# Reading a minibinder's interface with isochorismate hydrolase

The target is isochorismate hydrolase from Umezawaea, possibly a single domain of it: MIIPVLSARSVLILVDLQQWIVDKPLEPIPGPAVVEASVRLREAFDAEAAPVVIARYVRADGSDGGVAAPANRIVDALEPGRGEHVVTRSGVDAFSGTRLVSDLRDLGAKVLVIAGIATEHGVAATAGTALQLGYEVLVVSDATTGTTAEEHAAALRRLADAGAKVVTVGELLDR

The starting minibinder has 77 residues: PSRSEVLARAKRRIREAAAAGQKVNYRFGFDVLKREYPDLPPKEAFDIVDLAPFVYALEGGPPMEVDEELEAAVRAQ

Co-folded model of the target and the binder:
């Protein structure tokens, strides 16, 4: 497997690293471990002047209090800076009903590196749509977690079968 | 039983109850699991029920009400 070199055409997408989600009893790794790995990824992308997109989930009907609710806040360690790309989603993936397609086009993106929670839900759906749109997709297996270890592993296998490259943080950054 | 099997059962029961117009909350999910999996430790049952609203919410279902007293009692064990 050939892992592309990080460049300004590589975009990191961090899916749903929100307070209430990170606090769930996730497997195979806990939410805080995904946050720690995502901080390392964000630092590496920043060092290469490669863009970072922060995706967050809110319910379409507003019943969860929307972006203003404390539970829906992006965790402090990954708080978006002023002018960073934030995508607020209510659909199945980070593309549906959002500006992500146009944002990625404006960034000149060719490679998407996807991490976050949950592997088998928002992460897999976003990665799957990215593949259908023609991007090269990397999913960082130790920077994502799911509701069960079985579902996490199955989602990664399905994504690999669909053409995604499943890599670890180390494989991506320690080259 | 595996976590995936128990979680799938909880999600199904919650979805069926919601479709029937029943109020779905943590107490409902926890009681289902205690009845159907009586040997499951209470903390494990609650953790699985706690995951179901996450997945159910992402599938467009109504939010489940948290039973703070039940959560505290289970976590104290």

The site consists largely of target loops, which supply K24, P25, E27, R59, H121, T147 and T148. Target helices add the hydrophobic W20 and I21 and the acidic E150 and E151, while a strand supplies Y57. The binder meets this surface with helix 1, helix 3 and the loop that follows.

All structures and binding outcomes here are computed by a model, not measured. Each design mutates the running best, initially the starting sequence, and is compared with it. Below, residues belong to the binder unless identified as the target's.

## F54L

In helix 3, F54 rests against target W20, I21, K24, A118 and T147. Is F54L harmful or helpful to the complex?

Prediction: Neither; roughly neutral. Leucine keeps only target W20 and I21, while A57 gains contact with target Y57. A smaller hydrophobic side chain appears sufficient, but the running best is unchanged.

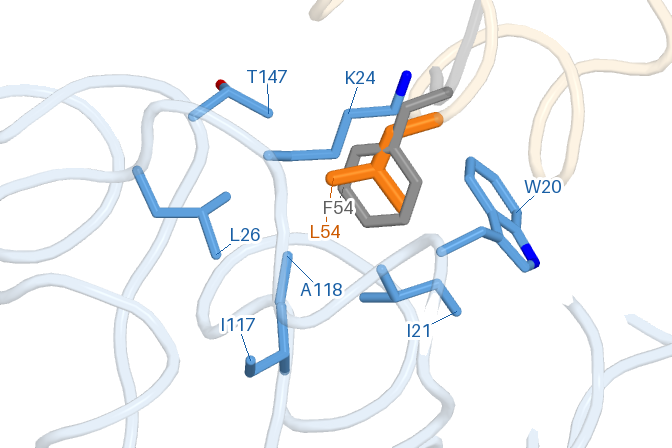
F54L beside target W20, I21 and K24, with the old side chain gray, the new one orange and target residues blue. Dashes in these pictures mark polar contacts in a single prediction; the discussion ignores those that don't recur across predictions.

## R3K, Y26W and D50P

R3 in helix 1 forms a salt bridge with target E27 and hydrogen bonds to the backbone of target P25 and T147. Y26 in helix 2 grazes target K24, with which D50 in helix 3 forms a salt bridge and a backbone hydrogen bond. Do R3K, Y26W and D50P improve or worsen binding?

Prediction: They worsen it, leaving no reliable binding pose. Lysine may fail to reproduce arginine's spread of hydrogen bonds, and proline may distort helix 3, but the three effects cannot be separated.

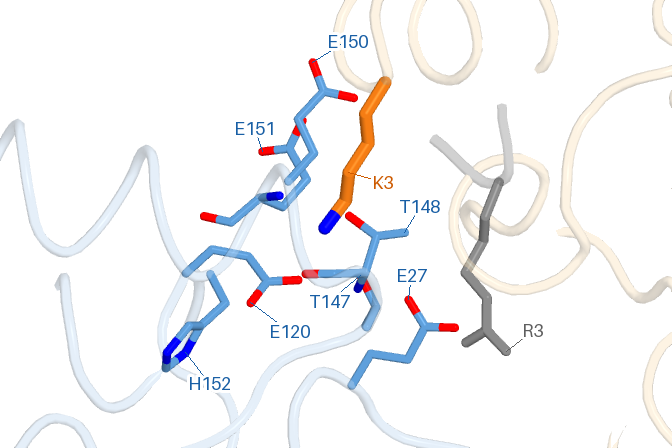
R3K overlaid on the earlier pose, near target E27, T147 and T148.

## L51W

L51 in helix 3 nestles against target P25 and T147. Compared with the running best, does the L51W version have improved binding?

Prediction: No, binding declines. The binder's placement becomes uncertain, so new contacts cannot be read. Tryptophan's rigid double ring is probably too large for the space leucine fills.

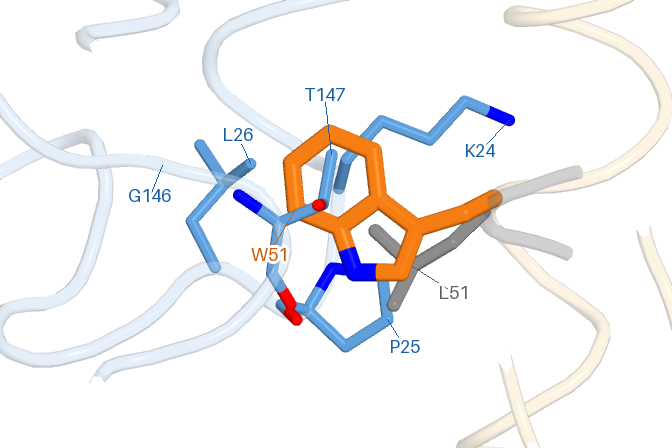
L51W overlaid on the earlier pose, near target P25 and T147.

## A19K and V55P

A19 in helix 1 has no lasting target contact, and V55 in helix 3 only brushes target H121 and T147. Put plainly, do A19K and V55P help or harm binding?

Prediction: They harm it, and no dependable pose emerges. Proline lacks the backbone NH that a helix uses for hydrogen bonding, making V55P the likelier cause, though it is not tested alone.

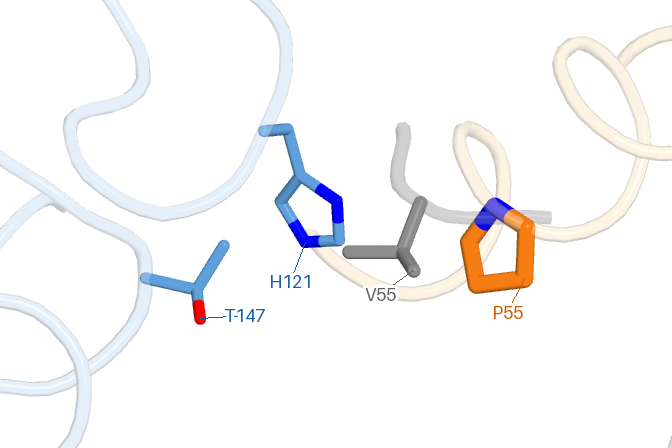
V55P overlaid on the earlier pose, near target H121 and T147.

## F54L, G61S and P62N

F54 covers the patch around target W20 and I21. In the loop, G61's backbone hydrogen bonds to target R59, which P62 grazes. Would F54L, G61S and P62N make a stronger or a weaker candidate?

Prediction: Weaker, it seems, with no trustworthy pose. Because F54L alone is neutral, suspicion falls on the loop mutations or the combination. Replacing flexible glycine and rigid proline could reshape the backbone that meets target R59.

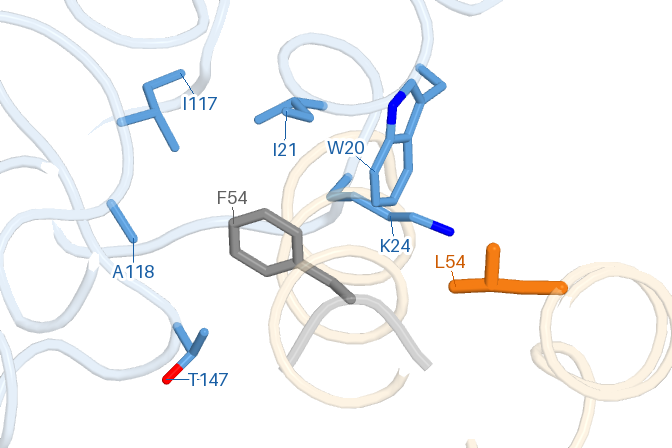
F54L overlaid on the earlier pose, near target W20, I21 and K24.

## R3L, L7Y and A57T

In helix 1, R3 bonds to target P25, E27 and T147, while L7 skims target T147 and T148. In helix 3, A57's backbone hydrogen bonds to target Y57. Is the design with R3L, L7Y and A57T an improvement or a regression?

Prediction: A regression, with the interface unresolved. Leucine cannot supply arginine's charge or hydrogen bonds, a plausible cost, although added bulk at positions 7 and 57 may also matter.

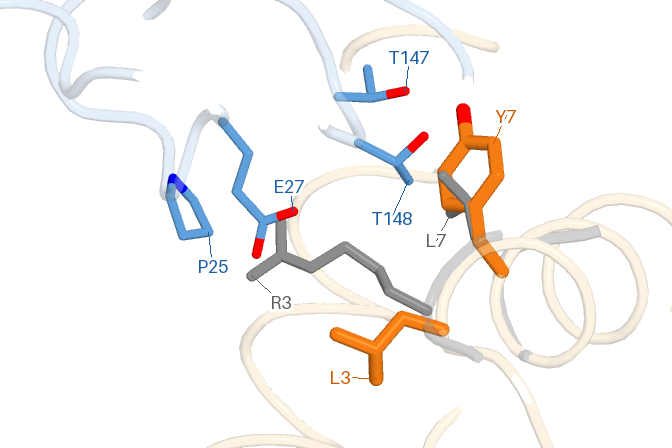
R3L and L7Y overlaid on the earlier pose, near target P25, E27, T147 and T148.

## S4T

S4 in helix 1 hydrogen bonds to target T148 and E150. Is S4T harmful or helpful to the complex?

Prediction: Helpful. Threonine keeps both bonds and also presses against target E150, while P63 gains contact with target R59. The extra methyl group probably adds packing without sacrificing the hydroxyl. S4T is carried forward.

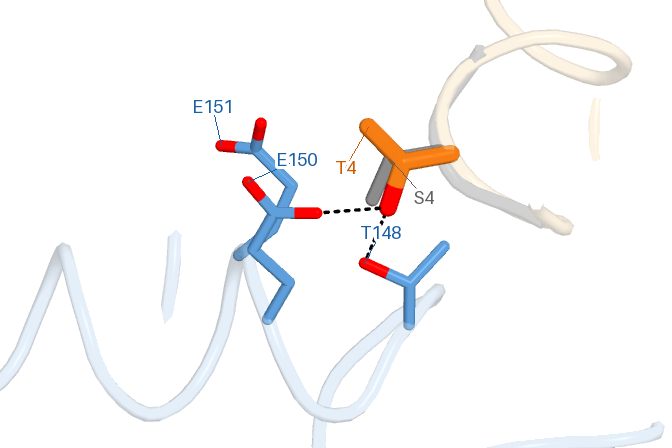
S4T beside target T148, E150 and E151.

## P62G

The loop residue P62 makes only glancing contact with target R59. Does P62G improve or worsen binding?

Prediction: Neither; it looks neutral. Glycine touches target R59 just as lightly, suggesting that the proline ring contributes little. The running best keeps P62.

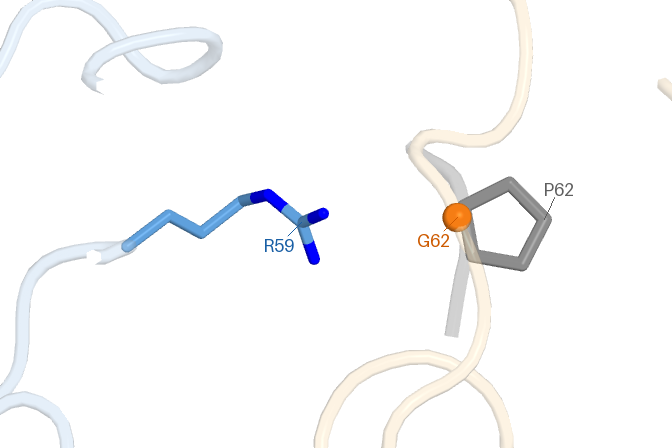
P62G beside target R59.

## D50Q

D50 in helix 3 lies against target K24, forming a salt bridge and a backbone hydrogen bond. Does the D50Q version bind better than the running best?

Prediction: No, binding is on a par. Uncharged glutamine gives up those interactions and leans on target P25 instead, so the salt bridge appears replaceable. D50 stays.

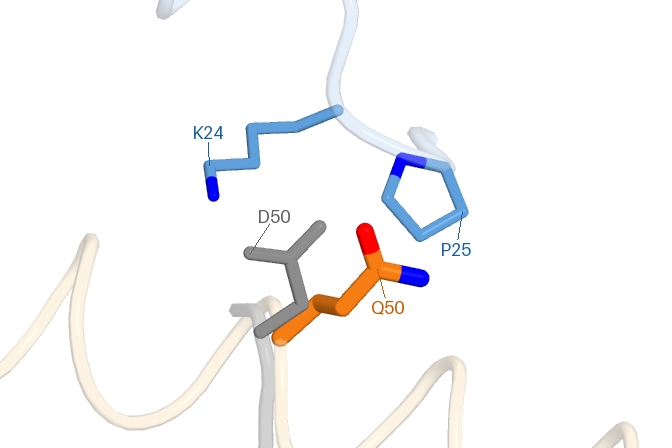
D50Q beside target K24 and P25.

## Y56F and E65K

Neither Y56 in helix 3 nor E65 in the following loop touches the target consistently. Do Y56F and E65K help or harm binding?

Prediction: They help, and both join the running best. F56 only grazes target R59, K65 has no steady partner, and P63 loses its packing against target R59. The contacts do not explain the gain, and neither mutation can take sole credit.

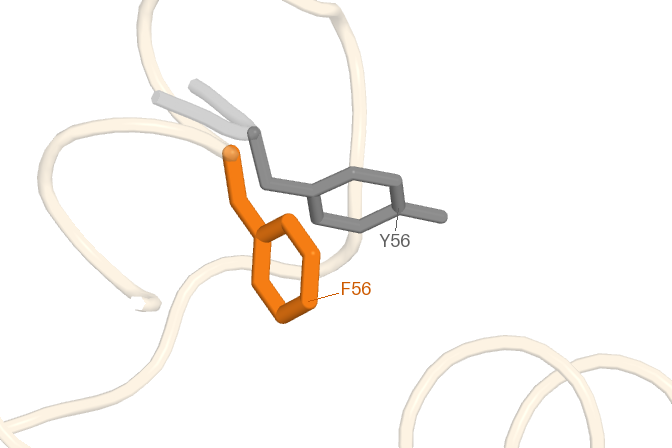
Y56F, with no target residue close enough to be drawn.

## T4S

T4 in helix 1 hydrogen bonds to target T148 and E150 and rests against the latter. Would T4S make a stronger or a weaker candidate?

Prediction: Weaker, it seems. Serine preserves both bonds but loses the packing. This reversal supports the inference that threonine's methyl group matters, and T4 stays.

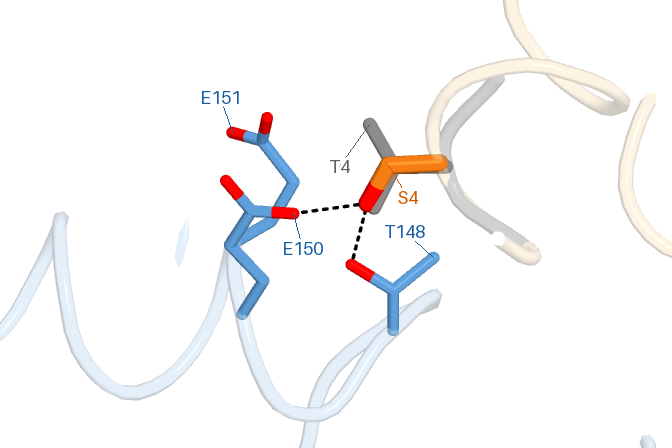
T4S beside target T148, E150 and E151.

## L7G, D47N and V55K

L7 in helix 1 skims target T147 and T148. In helix 3, D47 rests on target P25, and V55 brushes target H121 and T147. Is the design with L7G, D47N and V55K an improvement or a regression?

Prediction: A large regression, without a dependable pose. Glycine may loosen helix 1, and lysine may force a long, charged side chain into the interface. Each mutation's share is unknown.

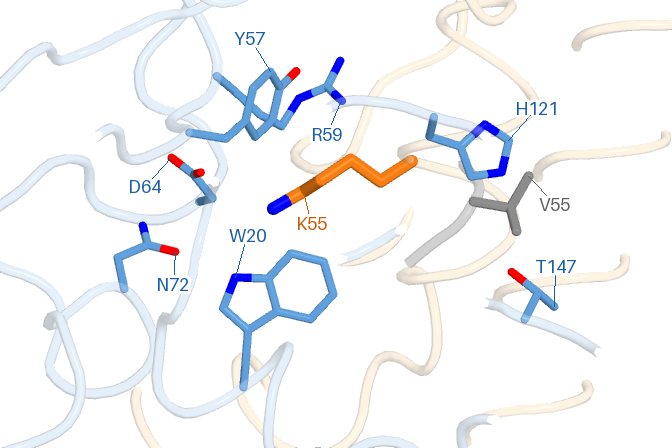
V55K with target W20, Y57, R59, D64, H121 and T147.

## D50R, L51Y and P63Q

In helix 3, D50 pairs with target K24, and L51 sits against target P25 and T147. The loop's P63 grazes target R59. Are D50R, L51Y and P63Q together harmful or helpful?

Prediction: Very harmful, and the binder cannot be placed reliably. Arginine could repel target K24, while tyrosine could cause the crowding suspected for L51W. Neither is isolated here.

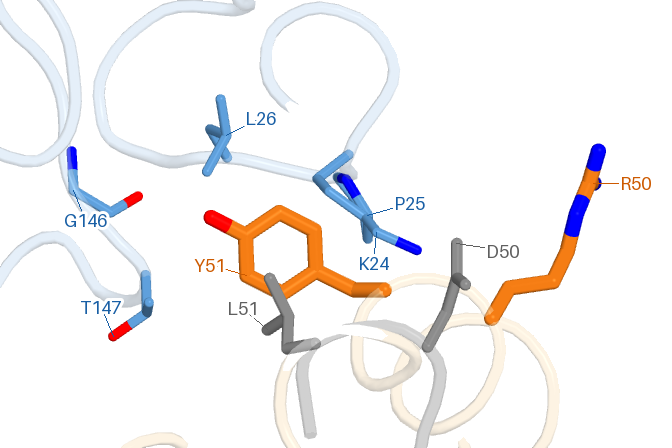
L51Y and D50R overlaid on the earlier pose, near target K24, P25 and T147.

## A57K

A57 in helix 3 tucks against target W20, and its backbone hydrogen bonds to target Y57. Does A57K improve or worsen binding?

Prediction: It worsens it greatly, leaving no credible pose. The space beside these aromatic rings probably suits a methyl group far better than a long, charged chain.

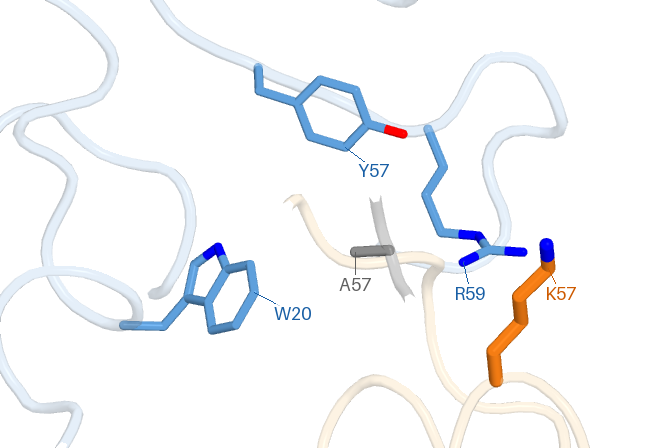
A57K overlaid on the earlier pose, near target W20, Y57 and R59.

## F54L in the current sequence

The running best now carries S4T, Y56F and E65K, and F54 still contacts target W20, I21, K24, A118 and T147. Does the F54L version have improved binding?

Prediction: Yes, binding improves, and L54 is kept. Leucine again retains target W20 and I21, and A57 again gains packing against target Y57. This time E59 also meets target H121. The smaller side chain may let helix 3 settle differently, but its earlier neutrality suggests the benefit depends on the surrounding sequence.

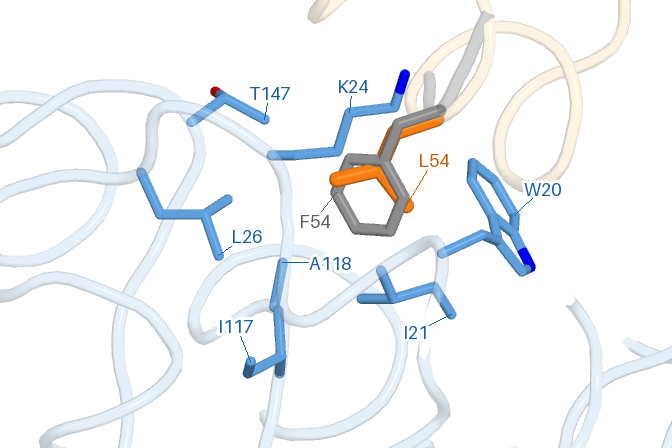
F54L beside target W20, I21, K24, A118 and T147.

## F30Y, P53F and P62E

F30 in helix 2 and P62 in the loop now have no steady target contact, while P53 in helix 3 brushes target W20 and K24. Do F30Y, P53F and P62E help or harm binding?

Prediction: They help, and all three are kept. Y30 and F53 have no lasting target partners, and E62 only grazes target R59. Elsewhere, V55 gains packing against target H121, P63 meets target D64, and G60's backbone hydrogen bonds to target R59. Y26 and D50 lose hydrogen bonds to target K24, and A57 loses its packing against target Y57. The benefit looks indirect, perhaps from removing a helical proline, though no mutation is isolated.

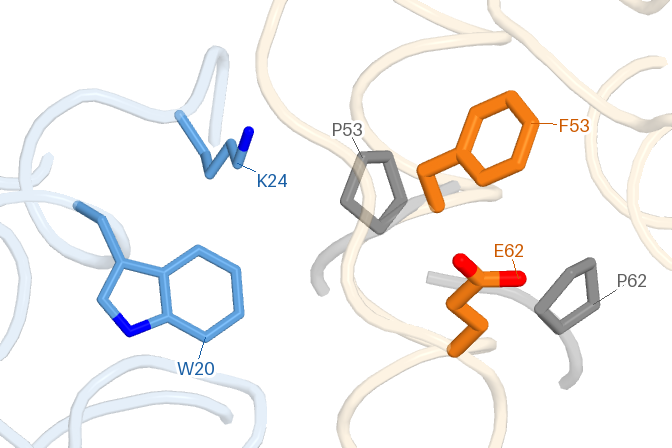
P53F and P62E, with target W20 and K24.

## L7H and D47A

L7 in helix 1 lightly touches target T147 and T148, and D47 in helix 3 rests on target P25. Would L7H and D47A make a stronger or a weaker candidate?

Prediction: Weaker, it seems. Yet histidine packs against both threonines and hydrogen bonds to target T147, alanine still meets target P25, and K11 gains a salt bridge with target E151. These contacts do not explain the decline, and both mutations are dropped.

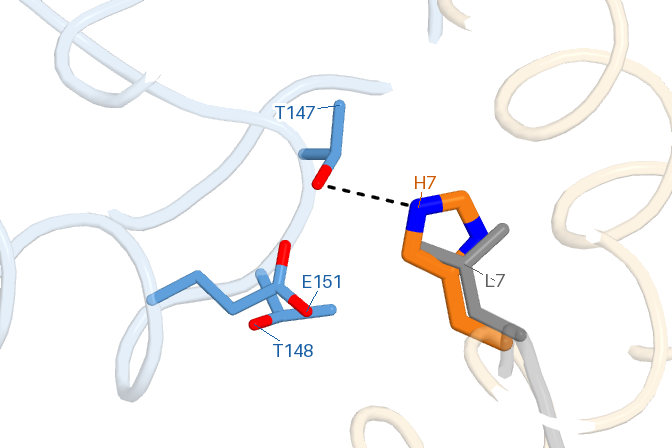
L7H beside target T147, T148 and E151.

## D50W

D50 in helix 3 lies against target K24 and P25, forming a salt bridge with the lysine. Is D50W an improvement or a regression over the running best?

Prediction: A large regression, with no reliable pose. Since glutamine gives up the salt bridge harmlessly in an earlier design, tryptophan's bulk is a likelier cause than the lost charge.

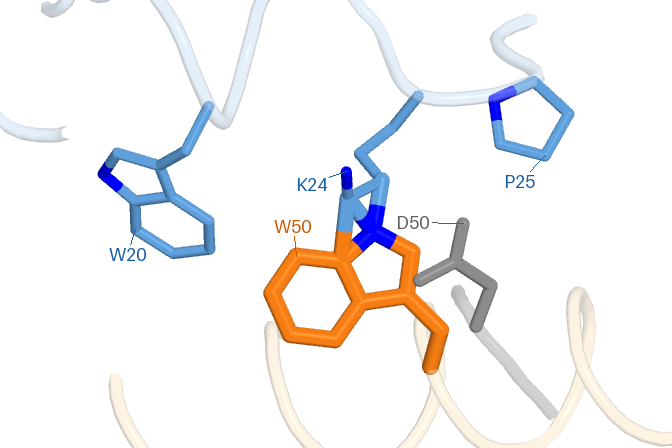
D50W beside target W20, K24 and P25.

## What this target wants from a binder

The overall best design is: PSRTEVLARAKRRIREAAAAGQKVNYRFGYDVLKREYPDLPPKEAFDIVDLAFLVFALEGGEPMKVDEELEAAVRAQ

It carries S4T, F30Y, P53F, F54L, Y56F, P62E and E65K. Its interface is modelled with confidence, and its predicted binding is far better than the starting design's.

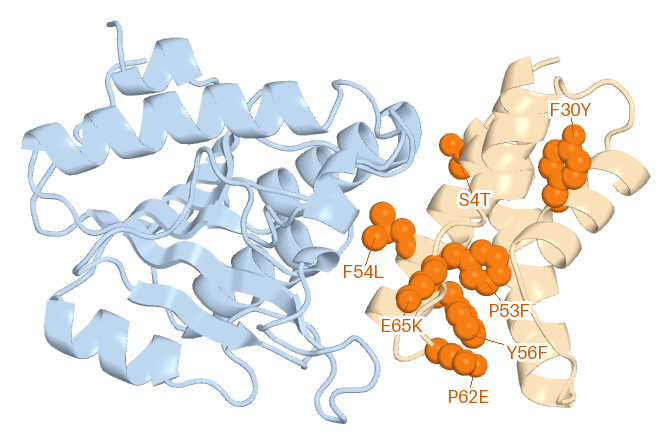
The whole final complex, with the target pale blue, the binder pale orange and side chains that differ from the start as orange spheres.

On helix 1, the predictions favor a polar anchor. Arginine at position 3 reaches target E27 and the backbone of target P25 and T147, although its replacements are tested only in combinations. Threonine at position 4 bonds to target T148 and E150, and outperforms serine in both comparisons.

On helix 3, they favor modest side chains: leucine at 51 against target P25 and T147, leucine at 54 against target W20 in the later sequence, valine at 55 by target H121, and alanine at 57 by target Y57. Beside target P25, aspartate stays at 47, and position 50 accepts aspartate or glutamine. In the loop, the backbones of G60 and G61 hold target R59, P63 meets target R59 and D64, and position 62 tolerates some change.

The predictions argue against tryptophan at 50 or 51 and lysine at 57. Less directly, they discourage new prolines or positive charges at 50 and 55. They also reward some grouped mutations that scarcely touch the target, so added contacts alone are an unreliable guide to a better design.